# Nanobody substitutions at the Csm2 interface

The starting design is a 116-residue nanobody that sits on a mostly helical face of the CRISPR system Cms protein Csm2.

Target: MMNGRQEKFKKIKELKKLIDQHKGLEHINLKELLKPEGGFAKEIVREAGLTISQLRKIFAEFKAIYHKYNKNPDEAKYQMYKLYPLIQYQINRDVIEKEFGYLIFSILDSLDSNPTEQNFKRTMDFMEALVAYAKTKA

Starting design: EVQLVESGGGLVQAGGSLGLSCSASGLTFSSNVNGWYRQAPGKQREFVARIGLFGKTEYADTVKGRFTISRDNAKNTVYLQMNSLKPEDTAVYYCSSRPIGGPTYWGQGTLVTVSS

Backbone model:
């Protein structure tokens, strides 16, 4: 039982550790992040059972932040900070797996401490890949 | 033009305390990541402390419990309070500031010497 849940979220936990160690996605191997076989994005969609509907709000928030951070850094900062309670609310309602929510917190923490252009770009690349690999619910 | 200026460095005996400050022109700290780094002679510049966009602080293991970073947005100033200083803390201390999506800006540095 405990080993099964630990095994189920292996890629999420691995990526979270790498994000925390490297202060974001910018130094993580791009091929390993995005590739369709064994890559982080596709495996995380599988592990957390992510659907487009579950990702829709999160993706929209990150996309909006990505388009405004250069032009309106204070507004982007505010919008990033509001994502923390949004993600926690989705965890509390079992809309997303808590392990995926914790991964999003690690991404946000990395933008908090390391708000580089490349970290924002890699974050957006990752979110786009999650959407691309996500299952559609019937 | 962005300019960061450190102040407060000097000579202090081991066990003593020293407060550093960093002020800026051409840059507003309130939506930036601010940090302190240090460089001893012949060594690489190393991380000391950081305060993030949301005010979360981080410290190098070697200074935890002894050093405190803080930021006063009204004064556009970042501080480093250094307590229980050791000779190994001797270095030139640099403040840093990184705007969202921008480059890291550095001050000229202030020398801290901790004598036995």

All structures and binding effects are computed estimates, untested by experiment. Numbering is sequential along each chain, not by an antibody scheme.

In CDR2, binder F54 lies against target K77, M80, Y81, Y84 and D112, while L53 hydrogen-bonds through its backbone to target D112. In CDR1, binder S30 and S31 hydrogen-bond to target K77 and D74, respectively. CDR3 covers target P115, whose backbone pairs with that of binder G101.

## The CDR2 and CDR3 contacts

The first mutant is R50K/K56Y/I100Q. Binder R50 rests on target S113 near the like-charged K23, K56 grazes target D109 and D112, and I100 contacts target Y69, P73, P115 and F120. Our model suggests that the combination severely hinders recognition relative to the start. No reliable pose emerges, and no single substitution can be blamed.

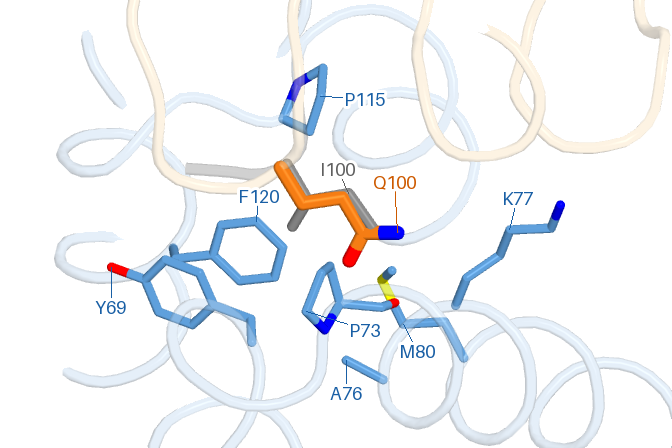
I100Q overlaid on the earlier pose near target Y69, P73 and F120, with the old side chain gray, the new one orange and target residues blue. Dashes in these pictures mark polar contacts in a single prediction; the text counts only contacts that most of the models share.

I100E changes only the isoleucine facing target Y69, P73, P115 and F120. The complex is predicted to bind much less tightly than the start, which remains the current lead. Its geometry is uncertain, but a carboxylate would probably pay heavily for shedding water against this largely nonpolar patch.

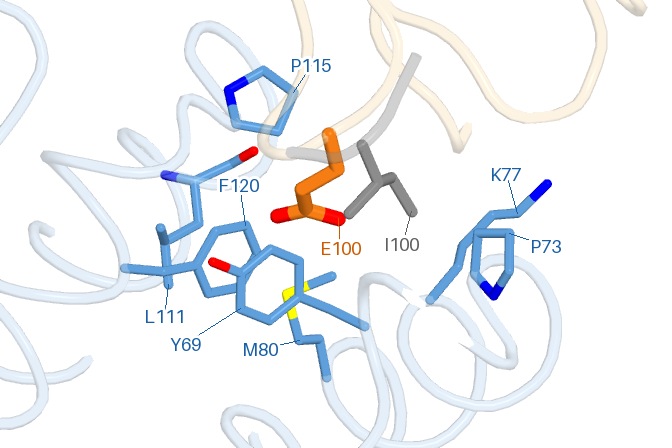
I100E overlaid on the earlier pose, near target Y69, P73, P115 and F120.

L53F replaces the leucine lodged among target K77, D112 and P115. This mutant is expected to lose much of its affinity, and it cannot be placed reliably. A rigid ring may be too bulky to let the binder backbone keep its hydrogen bonds to target D112.

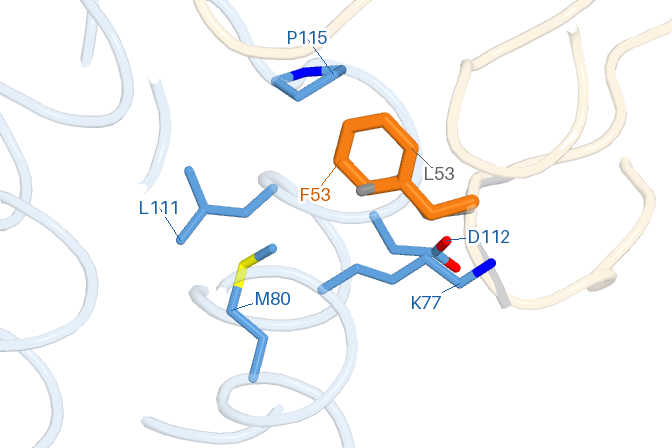
L53F overlaid on the earlier pose, near target K77, D112 and P115.

S31T/R50K/E58Y alters the serine bonded to target D74, the arginine on target S113, and the glutamate salt-bridged to target K23. Modeling suggests that it enhances recognition, and it becomes the current lead.

Binder T31 now lies against target P73 and D74. Binder K50 hydrogen-bonds to the backbone of target S113, Y58 hydrogen-bonds to target D112, and both rest on S113. These contacts plausibly outweigh the lost salt bridge and serine hydrogen bond, though the credit belongs to the set.

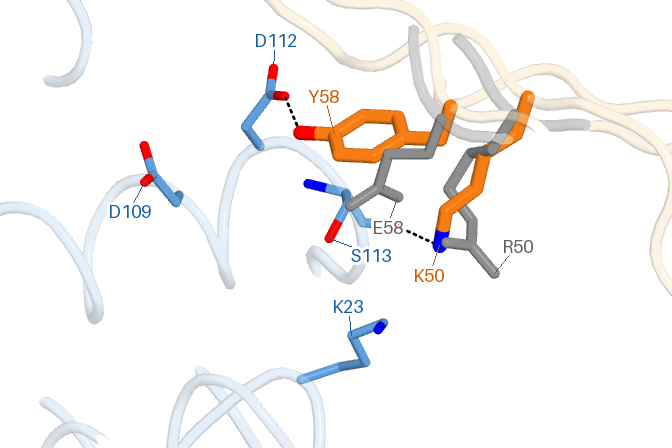
R50K and E58Y with target K23, D109, D112 and S113.

G52R adds a long side chain where glycine only brushes target D112. The modeled complex binds far less tightly than the current lead and has no dependable pose. Although arginine could complement the nearby acid, there is probably too little room for it.

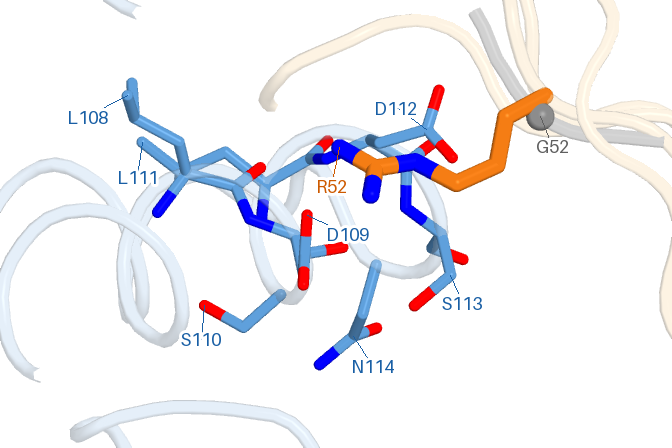
G52R overlaid on the earlier pose, near target D109, D112 and S113.

## The base of CDR3

T104P replaces a threonine with no persistent target contact. The mutant is predicted to gain affinity and becomes the current lead, retaining S31T/R50K/E58Y. Proline makes no lasting contact either, so contacts do not explain the gain. Its ring might restrain CDR3 in a useful shape.

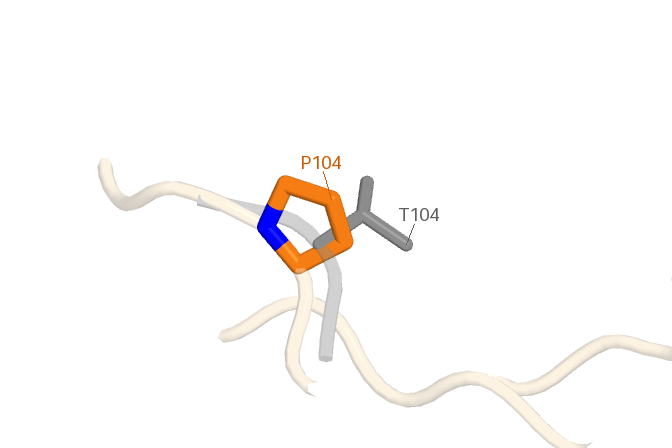
T104P, with no target residue close enough to draw.

## CDR2 and its neighbors

K50G/F54H/R98K changes the lysine bonded to target S113, the phenylalanine against target M80, Y81 and Y84, and the arginine on target P115 and T116. Our model suggests sharply impaired recognition, with no credible pose. Removing the lysine side chain and making the ring smaller and more polar could both cost binding, but the three effects cannot be separated.

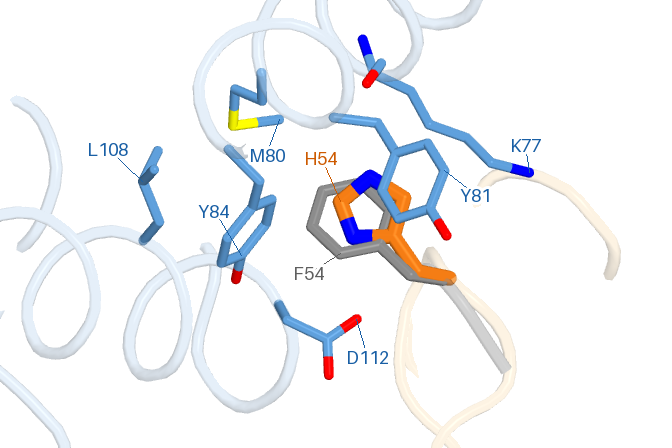
F54H overlaid on the earlier pose, near target M80, Y81 and Y84.

K56Y alone replaces a lysine that just reaches target D112. The complex is predicted to bind about as tightly as the current lead, so the substitution is not kept. Tyrosine settles against target D112, but that added contact apparently offers little net benefit.

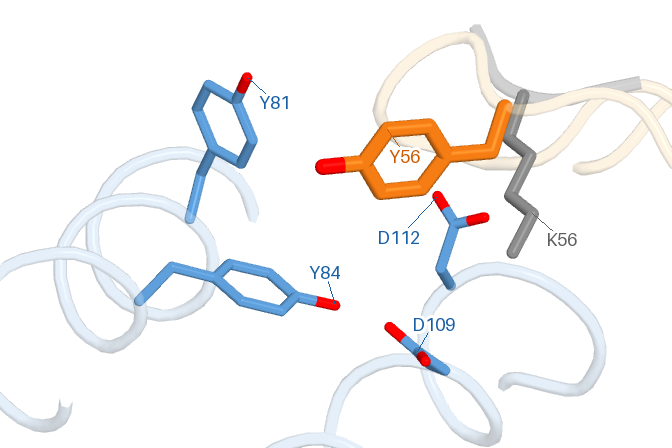
K56Y with target Y81, Y84, D109 and D112.

L53R/F54R/R98G replaces the leucine on target D112 and P115, the phenylalanine beside target M80, Y81 and Y84, and the arginine over target P115 and T116. A large loss of affinity is expected, and placement is unreliable. The new arginines would bring positive charge to nonpolar surfaces near target K77, while glycine would give up side-chain packing. Any of these may contribute.

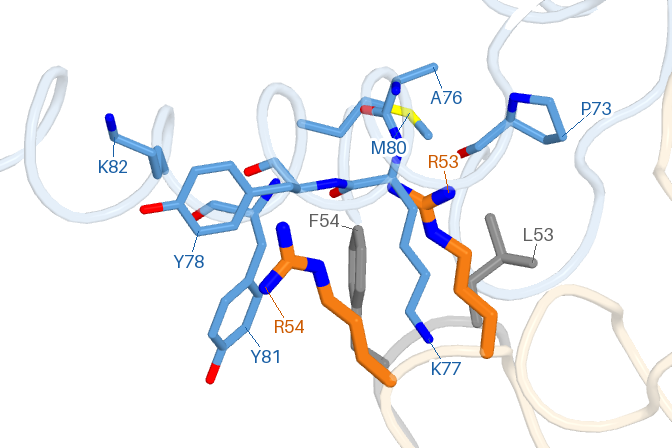
L53R and F54R overlaid on the earlier pose, near target K77, M80 and Y81.

G52E/L53F/Y58W acts around target D112, which binder G52 skims and L53 and Y58 hydrogen-bond to. Computed binding is far weaker than for the current lead, with no settled pose. L53F was already damaging alone, and an added acid near target D112 or a bulkier ring at binder position 58 may compound the problem.

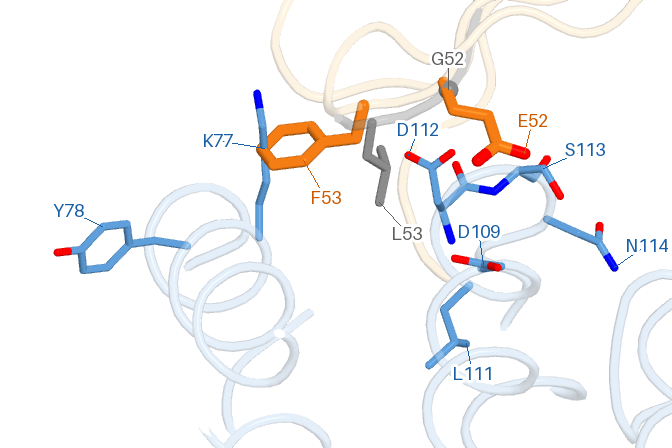
G52E and L53F overlaid on the earlier pose, near target K77, D109 and D112.

Y58N replaces the tyrosine that hydrogen-bonds to target D112 and leans on S113. The mutant is predicted to lose substantial affinity. Asparagine holds no stable contact, and binder K50 also loses its packing against target S113. Tyrosine's reach and flat ring seem to support both its own contacts and its neighbor's.

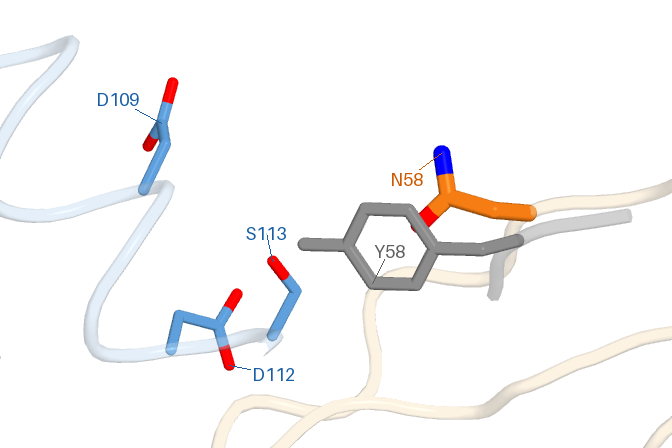
Y58N with target D109, D112 and S113.

F54Y adds a hydroxyl to the ring seated among target K77, M80, Y81, Y84 and D112. Modeling suggests that this greatly hinders recognition, leaving no trustworthy pose. The site may lack either room or a hydrogen-bond partner for the hydroxyl, so an aromatic ring alone appears insufficient.

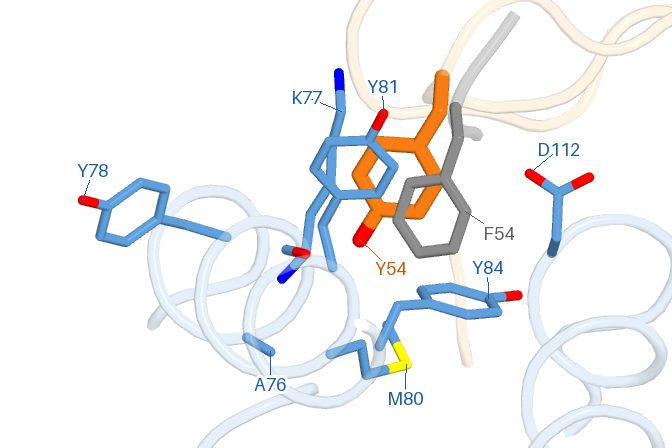
F54Y overlaid on the earlier pose, near target K77, M80, Y81 and Y84.

## CDR1 and CDR3 around target P115

V33I lengthens the valine touching target S113 and P115. The complex is predicted to bind much less tightly than the current lead. Isoleucine keeps only target P115, and binder R98 loses its contacts with target P115 and T116. The extra carbon probably disturbs how CDR1 and CDR3 share this surface.

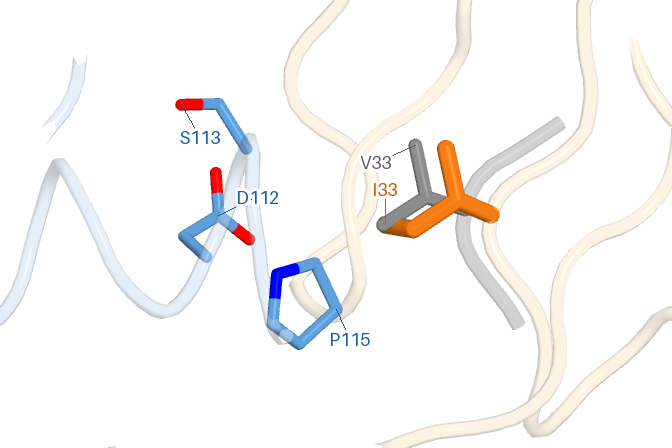
V33I with target D112, S113 and P115.

I100Q alone replaces the isoleucine that, in the current lead, contacts target Y69, P73 and F120. The mutant is expected to gain affinity and becomes the current lead. Glutamine preserves that packing and adds a hydrogen bond to the backbone of target P73. Its neutral amide can donate to a carbonyl, which charged glutamate cannot, and this may explain the contrast with I100E.

Each substitution in R50K/K56Y/I100Q has now been tolerated elsewhere, so that mutant's poor result likely reflects the combination or its background.

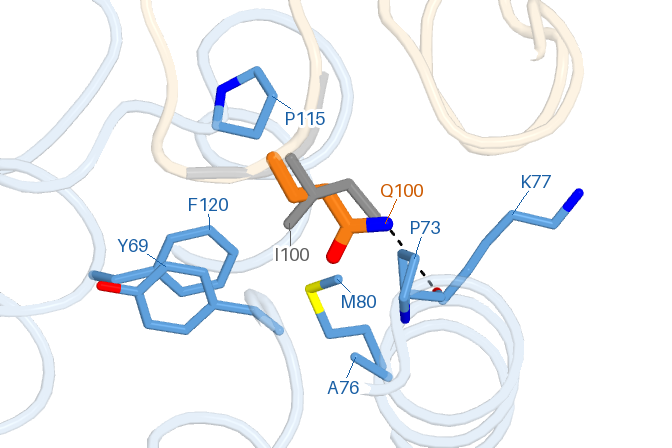
I100Q with target Y69, P73 and F120.

V33Y puts a large ring in place of the valine on target S113 and P115. Our model suggests much poorer recognition, and the current lead stands. No pose is reliable, but crowding would fit both this result and V33I.

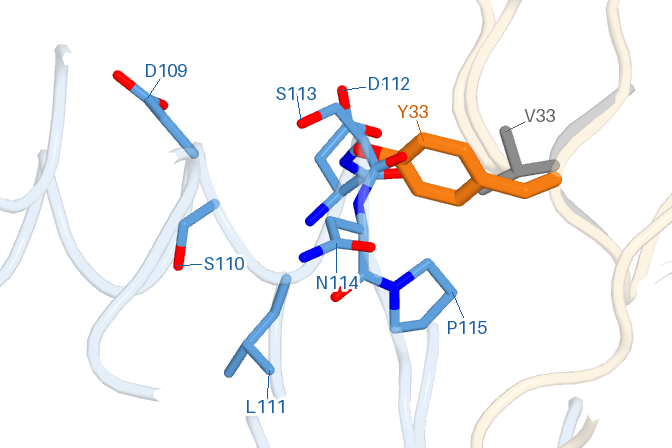
V33Y overlaid on the earlier pose, near target S113, N114 and P115.

## The whole interface

The best design carries S31T/R50K/E58Y/I100Q/T104P. Its predicted binding is far better than that of the start, and its interface is modeled with confidence.

Final design: EVQLVESGGGLVQAGGSLGLSCSASGLTFSTNVNGWYRQAPGKQREFVAKIGLFGKTYYADTVKGRFTISRDNAKNTVYLQMNSLKPEDTAVYYCSSRPQGGPPYWGQGTLVTVSS

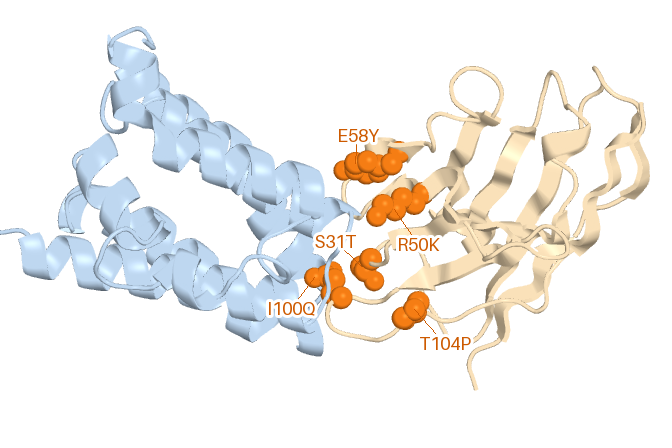
The final complex, with the target pale blue, the binder pale orange and side chains that differ from the start as orange spheres.

The predictions favor a binder whose CDR2 fits closely around target D112, with glycine at 52, leucine at 53, and phenylalanine at 54 against target M80, Y81 and Y84. Binder position 58 prefers tyrosine, which reaches target D112 and shares S113 with binder K50. Around target P115, the favored binder has a compact valine at 33 and retains R98 and the G101 backbone hydrogen bond. Binder position 100 benefits from a neutral side chain that both packs and donates a hydrogen bond, and proline at 104 appears to help indirectly.

The predictions argue against extra bulk at binder positions 33, 52 and 53, added polarity at 54, a short side chain at 58, and negative charge at 100.